# Nanobody variants against a helix-turn-helix transcriptional regulator

The target was a helix-turn-helix transcriptional regulator from Gammaproteobacteria.

Target sequence: MTDGQSLLVYAPTFCPRDHWQRVLPGVRLFETSQHLPPPSDGHVLWLCSDLSDWQDVSQSWSRSGSRVVVLTREPQSGEMNLALASGARAYVPALANKEVFQQVGESVNSGGLWFPEDMLGNLLKMVSHALDKGTRRRVEVDLSMLTAREKEVALHASKGSTNRQIADALGITERTVKEHMGSVFRKLGVRDRMQLMLLVTGQRGAGEGNDVYQAQ

Starting nanobody, numbered sequentially along the chain: EVQLVESGGGVVQPGGSLRLSCAASGFTFMIYDMHWVRQAPGKGPEWVSSILQLMSVELYADSVKGRFTISRDNSKNTLYLQMNSLRPEDTALYYCARTAHPLTDPDEILRNIDYSSQGTLVTVSS

Modelled complex:
């Protein structure tokens, strides 16, 4: 997959355009979602949560294969959860420095994720606790359906490794990692990488340390 | 504008059934956790049930477990509560609510509701 073209959409109420042009050279800026081009898997969408329809945009673009990064004026756990649930791959302060934007871009383009470590850890603990207390309608996931290679790929992905990092660790190509990931998603009934990470972490219990967003 | 509009309340005899509906609009329904809360006459709000968007986990208060079923239809933006084997102590104003992140503690859920409906009255009397 080629590096994605950066598109950034913001609300008129918060528009530090000079900052974003500096930290994302060549970015195309949009002040309404209605002017965005059709989504494609070649895009990275930097999406400000000040935009009134940001949740719908995140969901639509993520489902179309675009890599969505939600930009926030102030990180909050509830907003992060909504970004995650809508399919975003990252949740980042809107005024972060150039190095952060570059690392986030590289991570999401390599199949990785970027979320605040403490907030994501707390979310995973809450999901694990909810699974202990509640019921699920879905059929219990049967990990024995996975091949040995698929289990290895799923385990590395659950720790936040990028496709390149998984490929290097396993001695295979990134293309082969993507193929295994697709099979894992189908066999486990999860829609995307984030759902896989939550599923695997929830089954192994709370308290696993710093592994989900170590993709930098 | 966020709207939650509930329906399905009414008067029923003990042992009867009712189905509550809550129609949502003005927000991306499927990414929020949804809850039913009730308030009996002269009492404070009581959490009844939740359905979490992550993994579709269903949670129930002990007082309703086995009798009530929460569900959602994301294609219709609608939350449901099927109430069976109703008892006089189930008499209350029932309303639906949303939260942005998963919570399992009733007090935390109640404190973190950011929008709720006005409520529909359920009366269980002989």
């Amino acid at each position: 997959m080629t590096d994605g073209q950066s598109l950034l959409v913001y609300a008129p109420t918060f528009c530090p355009r000079d900052h974003w042009q500096r930290v994302l050279p060549g970015v195309r800026l949009f002040e309404t979602s209605q002017h965005l081009p059709p989504p494609s898997d070649g895009h990275v969408l930097w999406l400000c949560s000040d935009l009134s329809d940001w949740q719908d945009v995140s969901q639509s673009w993520s489902r179309s294969g675009s890599r969505v990064v939600v930009l926030t004026r102030e990180p909050q756990s509830g907003e992060m959860n909504l970004a995650l649930a809508s399919g975003a791959r990252a949740y980042v302060p809107a005024l972060a420095n150039k190095e952060v934007f570059q690392q986030v871009g590289e991570s999401v383009n390599s199949g990785g994720l970027w979320f605040p470590e403490d907030m994501l850890g707390n979310l995973l603990k809450m999901v694990s606790h909810a699974l202990d207390k509640g019921t699920r309608r879905r059929v219990e996931v049967d990990l024995s359906m996975l091949t040995a290679r698929e289990k290895e790929v799923a385990l590395h992905a659950s720790k936040g490794s990028t496709n390149r990092q998984i490929a290097d660790a396993l001695g295979i190509t990134e293309r082969t990692v993507k193929e295994h990931m697709g099979s894992v998603f189908r066999k486990l009934g999860v829609r995307d990488r984030m759902q896989l990470m939550l599923l695997v972490t929830g089954q192994r219990g709370a308290g696993e340390g710093n592994d989900v967003y170590q993709a930098q | 504008e966020v709207q939650l509009v509930e329906s399905g309340g009414g008067v029923v005899q003990p042992g009867g059934s009712l189905r509550l509906s809550c129609a949502a609009s003005g927000f991306t329904f499927m990414i929020y956790d949804m809850h039913w809360v009730r308030q009996a006459p002269g009492k404070g709000p009581e959490w009844v049930s939740s359905i979490l968007q992550l993994m579709s986990v269903e949670l129930y208060a002990d007082s309703v477990k086995g009798r009530f079923t929460i569900s959602r239809d994301n294609s219709k933006n609608t939350l449901y509560l099927q109430m069976n084997s109703l008892r006089p102590e189930d008499t209350a104003l029932y309303y639906c609510a949303r939260t942005a992140h998963p919570l399992t503690d009733p007090d935390e859920i109640l404190r973190n509701i950011d929008y709720s409906s006005q409520g529909t009255l359920v009366t269980v009397s002989s």

All structures and outcomes reflect a prediction model's assessment of the interface, not laboratory measurements.

## 1. T28S

Binder Thr28, which hydrogen-bonded to target Asp56, was changed to serine. Per the model, T28S probably left recognition of the target intact, and the starting design remained the reference, the best design so far. Ser28 bonded to target Asp56 and Gln59, while binder Met30 lost its contact with Gln59. The shared hydroxyl apparently mattered more than threonine's methyl group.

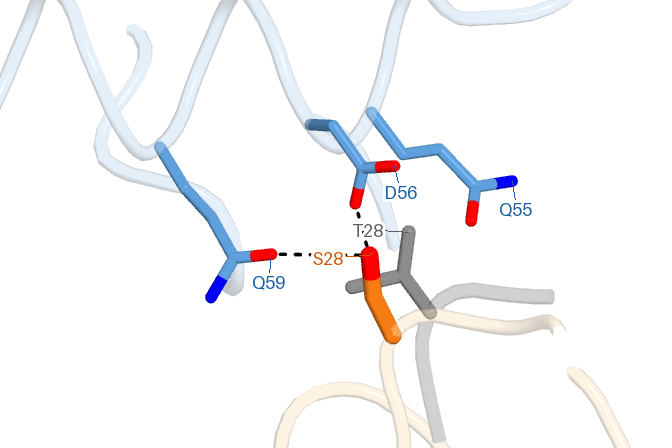
T28S near target Gln55, Asp56 and Gln59, with the old side chain gray, the new one orange and target residues blue. These views use one predicted model apiece and draw its polar contacts as dashes; some don't hold up in repeat predictions, and the text doesn't count them.

## 2. T28K, L54T, A100H

This variant changed binder Thr28, bonded to target Asp56; Leu54, against target Val127 and Leu198; and Ala100, which touched target Gly78 and Leu82 and made a backbone hydrogen bond to Asn81. It was dropped, with far worse predicted binding. The model could not place it reliably. Lost hydrophobic contact at position 54 or crowding at 100 may have contributed, but neither was isolated.

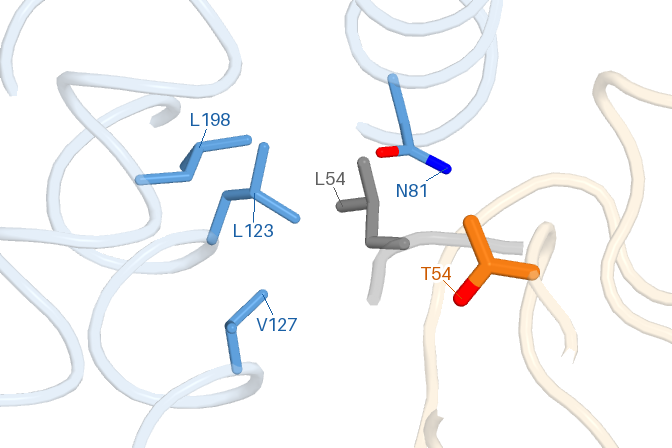
L54T overlaid on the reference pose, with target Asn81, Leu123, Val127 and Leu198.

## 3. I31T, Y32A, P102R

Binder Ile31, Tyr32 and Pro102 were replaced together. Ile31 had rested against target Gln55, Leu82, Ala85 and Ser86, Tyr32 against Gln55 and Leu82, and Pro102 against Leu123 and Met126. The variant showed far poorer predicted binding and was discarded. No dependable complex emerged. Each change removed nonpolar packing surface or introduced charge, so any could have been responsible.

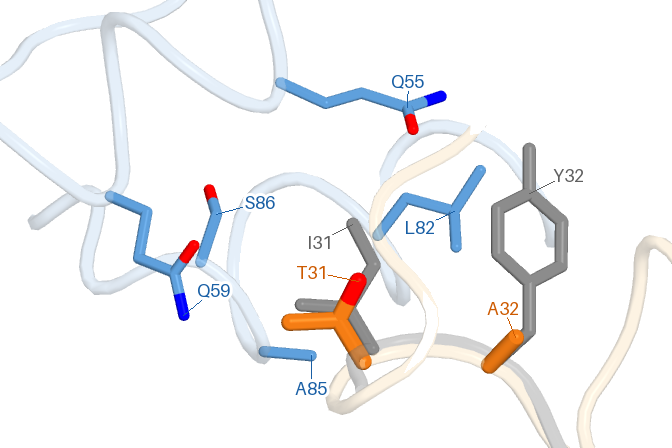
I31T and Y32A overlaid on the reference pose, with target Gln55, Leu82, Ala85 and Ser86.

## 4. Y32F

Binder Tyr32, which hydrogen-bonded to target Gln55 and lay against Gln55 and Leu82, became phenylalanine. Introduced into the reference, Y32F greatly loosened predicted binding and was not kept. The nanobody's placement became uncertain. Because phenylalanine retains the ring and lacks only the hydroxyl, the bond to Gln55 was probably an important anchor.

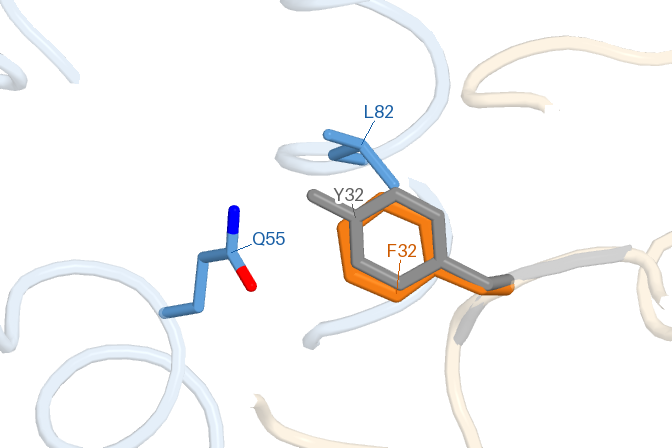
Y32F overlaid on the reference pose, with target Gln55 and Leu82.

## 5. S56D

Binder Ser56, which only grazed target Thr135, Arg136 and Arg137, was changed to aspartate. Per the model, S56D probably enhanced recognition, and the variant became the reference. Asp56 made only marginal contact with target Thr135 and Arg138, so direct contacts explained little. Its negative charge may have complemented this arginine-rich loop.

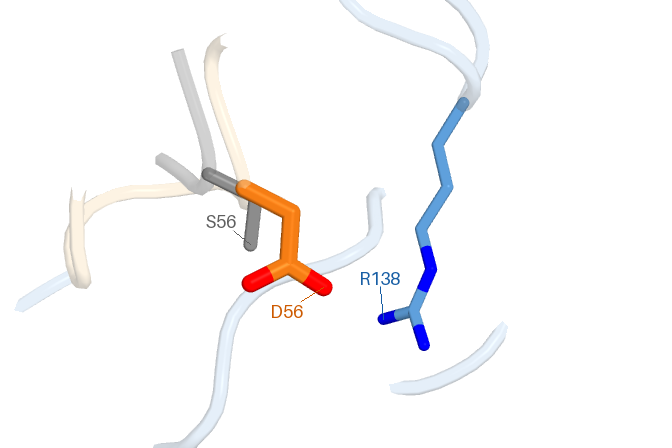
S56D beside target Arg138.

## 6. L52F, L54Q, L59T

Three binder leucines were changed: Leu52, which brushed target Ala130; Leu54, here against target Val127 and Gln195; and Leu59, against target Lys133 and Gly134. The variant was rejected, being predicted to bind far worse. Its binding mode was unresolved. Polar replacements at two packing positions offered a plausible cause, although the larger ring at 52 could not be excluded.

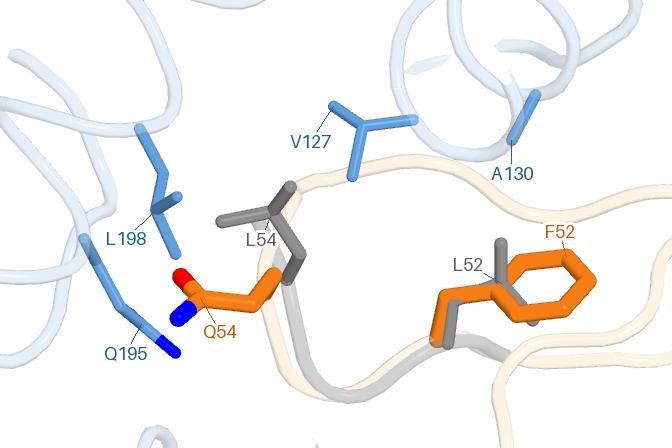
L54Q and L52F overlaid on the reference pose, with target Val127, Ala130, Gln195 and Leu198.

## 7. M30S

Binder Met30, which leaned on target Gln59, was changed to serine. The M30S variant showed far better predicted binding and became the reference, retaining S56D. Ser30 hydrogen-bonded to Gln59. A small hydroxyl-bearing residue probably suited the glutamine amide better than a long, flexible, nonpolar chain did.

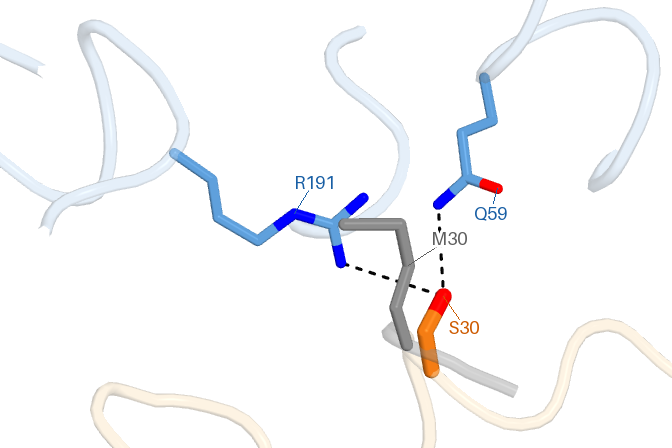
M30S with target Gln59 and Arg191.

## 8. S30L

Binder Ser30, the hydrogen-bond partner of target Gln59, was replaced by leucine. Built into the reference, S30L sharply weakened modelled binding, and serine was retained. No trustworthy placement was obtained. Leucine's side chain cannot form hydrogen bonds and, like methionine's, probably brought unsuitable hydrophobic bulk to a polar site.

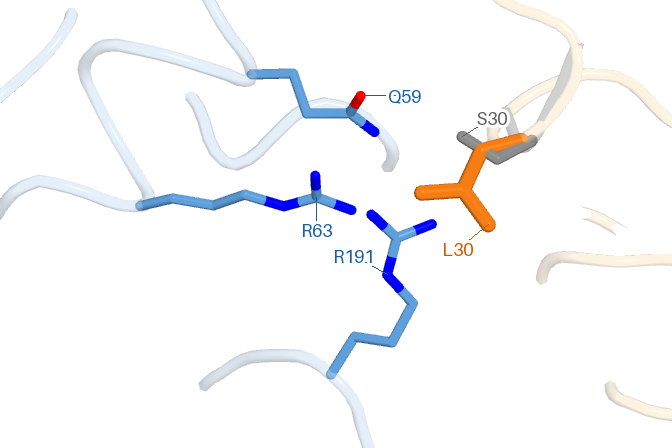
S30L overlaid on the reference pose, with target Gln59, Arg63 and Arg191.

## 9. T104I

Binder Thr104, which hydrogen-bonded to target His129 and touched His129 and Ala130, became isoleucine. According to the model, T104I probably left recognition intact, and the reference stood. Ile104 had no consistent target contact, and the pose shifted. Binder Met55 traded target Leu199 for Val127, binder Asp56 formed a main-chain bond with target Arg137, and binder Val57 reached target Leu131. These gains may have offset the losses, which included binder Thr28's bond to target Asp56 and binder Leu54's contact with Val127.

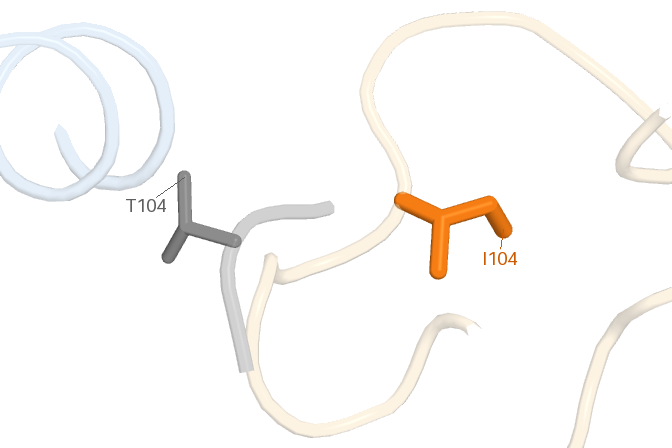
T104I, with the previous binder overlaid on the new pose and no target residue near enough to draw.

## 10. D56L

Binder Asp56, which in the current reference formed a salt bridge with target Arg138, was changed to leucine. The variant was dropped, with worse predicted binding. In a shifted pose, Leu56 made a main-chain bond with Arg138 and touched target Val139 and Gln195. Binder Ile51, Leu54 and Met55 found new contacts, but the latter two also lost old ones, and binder Glu58 lost its backbone bond to target Thr135. The new packing apparently did not repay the lost interactions.

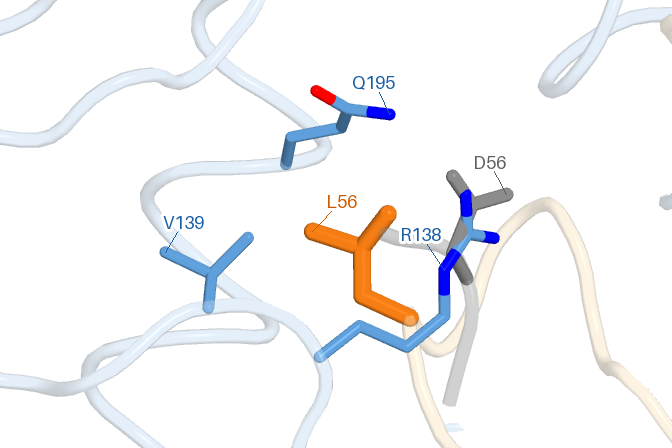
D56L with target Arg138, Val139 and Gln195, the previous binder overlaid on the new pose.

## 11. S30Q, Y32Q, T104W

These changes replaced binder Ser30, Tyr32 and Thr104, hydrogen-bonded respectively to target Gln59, Gln55 and His129. The variant showed much poorer computed binding and was set aside. The model settled on no reliable arrangement. Given the Y32F result, losing Tyr32 may have sufficed, although added bulk at 30 or 104 could also have contributed.

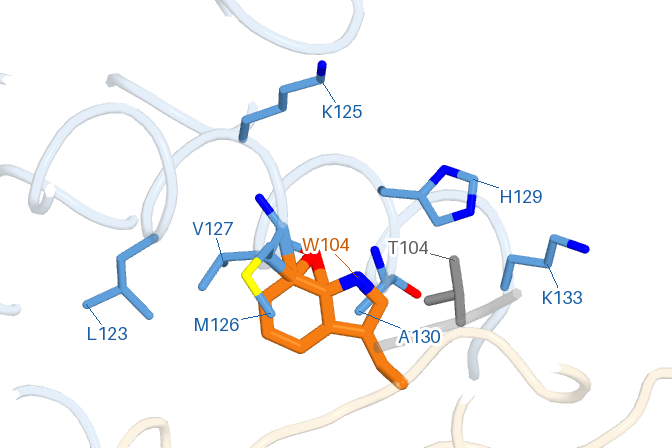
T104W with target Met126, His129, Ala130, Lys133 and their neighbors.

## 12. I31V, E58T, L103F

Before these changes, binder Ile31 touched target Gln55, Leu82, Ala85 and Ser86, binder Glu58 shared a backbone bond with target Thr135, and binder Leu103 skimmed target Met126. Engineered into the reference, the combination greatly loosened predicted binding and was not adopted.

Val31 reached only Ala85 and Ser86, Thr58 kept the backbone bond, and Phe103 met target Asn81, Ala85 and Leu123. Binder Pro102 gained contacts, while binder Thr28, Leu54 and Ala100 lost some. The shorter residue 31 or rearrangement around Phe103 might explain the decline.

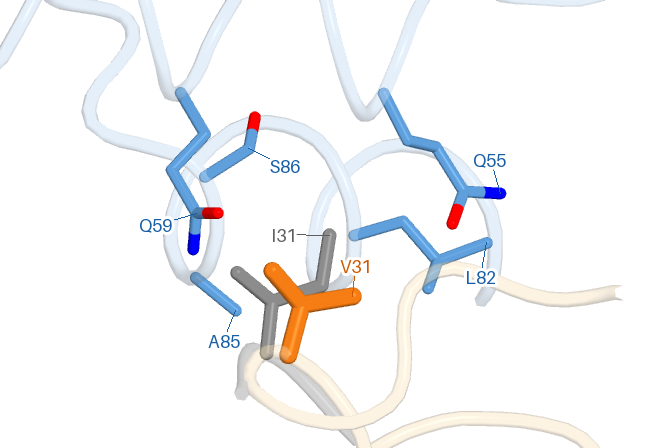
I31V with target Gln55, Gln59, Leu82, Ala85 and Ser86.

## 13. M55V, D56G, L103S

This variant changed binder Met55, against target Leu199; Asp56, paired with target Arg138; and Leu103, at the edge of target Met126. Per the model, the changes probably enhanced recognition, and all three joined Ser30 in the new reference.

Val55 nestled against target Val127 and Leu198, while Gly56 and Ser103 scarcely reached Arg138 and Met126, respectively. Binder Leu54 moved from target Val127 to Leu123; binder Val57 and Pro102 gained contacts, and Thr28 and His101 lost some. Better hydrophobic fit may have outweighed the lost salt bridge, but no single change could be credited.

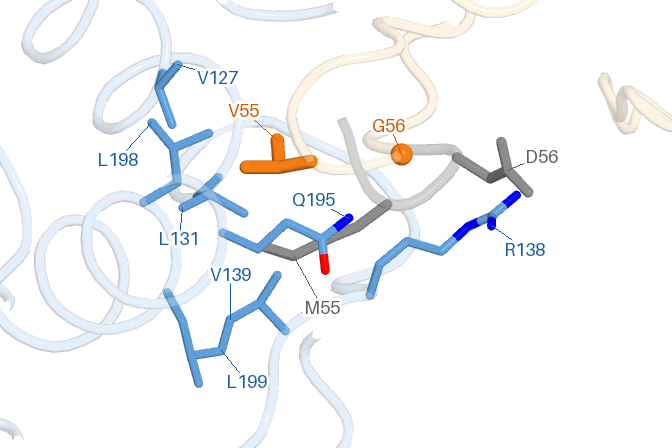
M55V and D56G with target Val127, Arg138, Leu198, Leu199 and their neighbors.

## 14. L54R

Binder Leu54, seated against target Leu123 and Leu198, was changed to arginine. The variant was discarded, with far worse expected binding. Its position on the target could not be established. Placing a long, charged side chain between two leucines was probably costly, consistent with the earlier combinations carrying polar threonine or glutamine here.

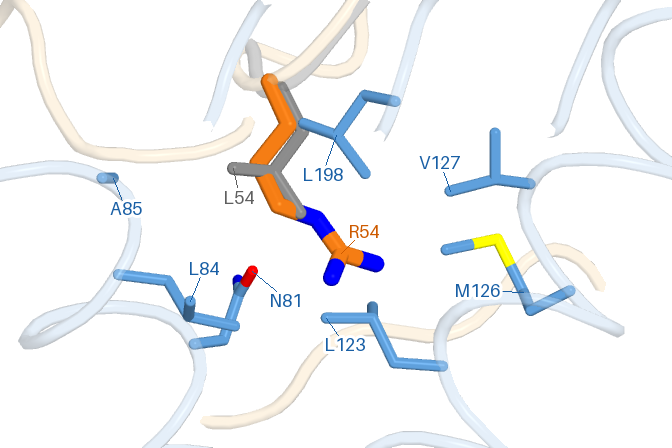
L54R overlaid on the reference pose, with target Leu123, Val127, Leu198 and their neighbors.

## 15. G56F

Binder Gly56, in slight contact with target Arg138, became phenylalanine. The G56F variant showed essentially unchanged predicted binding, and glycine was kept. Phe56 lay against target Gln195. The site apparently had room for a ring but offered little hydrophobic reward, suggesting that bulk alone had not caused the D56L decline.

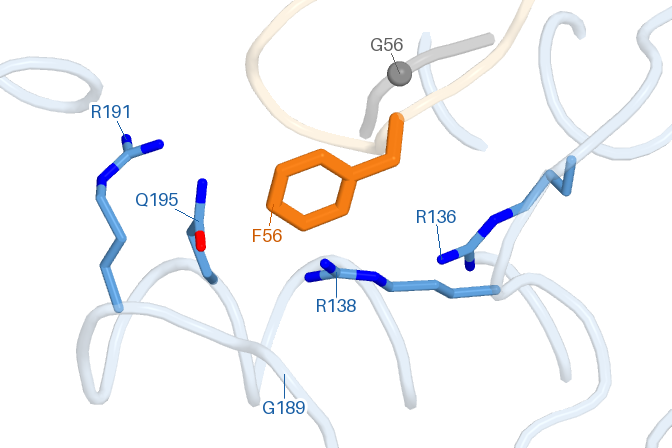
G56F with target Arg136, Arg138, Gly189, Arg191 and Gln195.

## 16. S30R

Binder Ser30, still bonded to target Gln59, was changed to arginine. Placed in the reference, S30R loosened predicted binding and was not retained. Arg30 both hydrogen-bonded to and lay against Gln59, and binder Pro102 gained contact with target Met126. However, Arg30 approached target Arg63, and repulsion between the positive charges probably outweighed these gains.

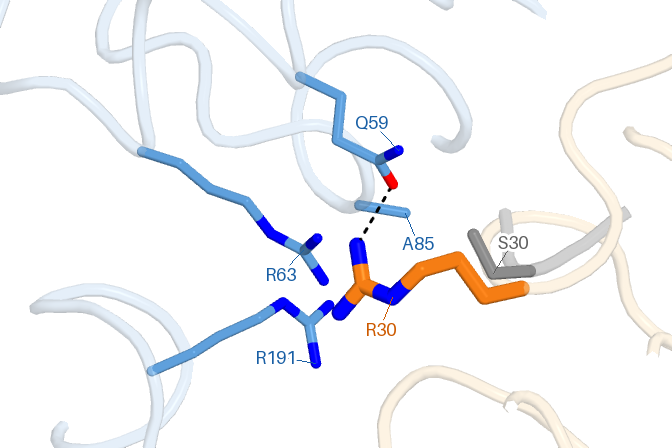
S30R with target Gln59, Arg63, Ala85 and Arg191.

## 17. L52Y

Binder Leu52, which lightly contacted target Met126 and Ala130, became tyrosine. In the model, L52Y probably left recognition intact, and the reference was unchanged. Tyr52 found no stable target partner, although binder Pro102 gained contact with Met126. Position 52 appeared peripheral to the interface.

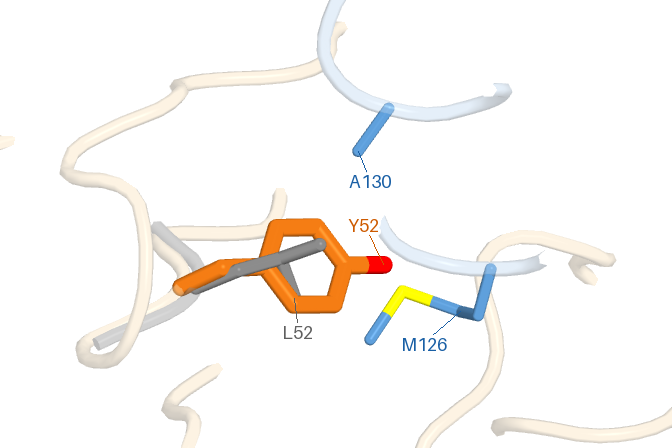
L52Y with target Met126 and Ala130.

## Final design and interface preferences

The best design was variant 13, carrying M30S, M55V, S56G and L103S relative to the start. It was predicted to bind far better than the starting nanobody, with a confidently modelled interface.

Final sequence: EVQLVESGGGVVQPGGSLRLSCAASGFTFSIYDMHWVRQAPGKGPEWVSSILQLVGVELYADSVKGRFTISRDNSKNTLYLQMNSLRPEDTALYYCARTAHPSTDPDEILRNIDYSSQGTLVTVSS

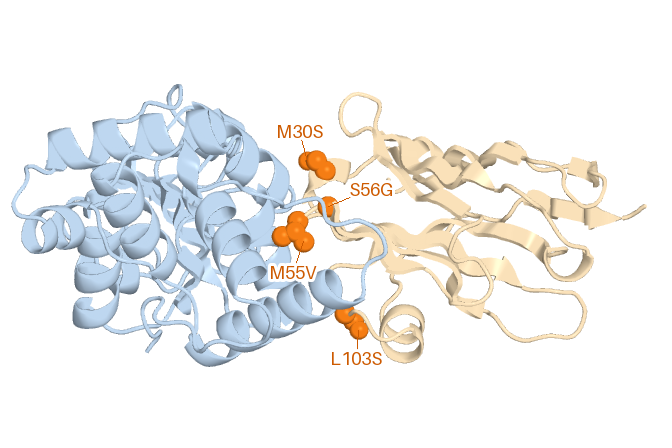
The final complex, with the target pale blue, the binder pale orange and side chains that differ from the start as orange spheres.

Along the target helix bearing Gln55, Asp56 and Gln59, the predictions favored hydroxyl groups on the binder: threonine or serine at 28, serine at 30 and tyrosine at 32. They favored nonpolar side chains against the other contacted helices, with binder Ile31 and Ala100 around target Leu82, and binder Leu54, Val55 and Pro102 across target Leu123, Val127 and Leu198. Of these nonpolar positions, only 54 was changed alone. Binder residues 57 to 60 followed the target from Ala130 to Thr135, with Glu58 bonding through its backbone, while binder His101 bonded to target Ser77.

Binder positions 52 and 104 tolerated the single changes tried, and position 56 accommodated aspartate, glycine or phenylalanine, although leucine fared worse than aspartate. The predictions argued against removing the Tyr32 hydroxyl, placing hydrophobic bulk or positive charge at 30, and putting a charged, or probably any polar, side chain at 54.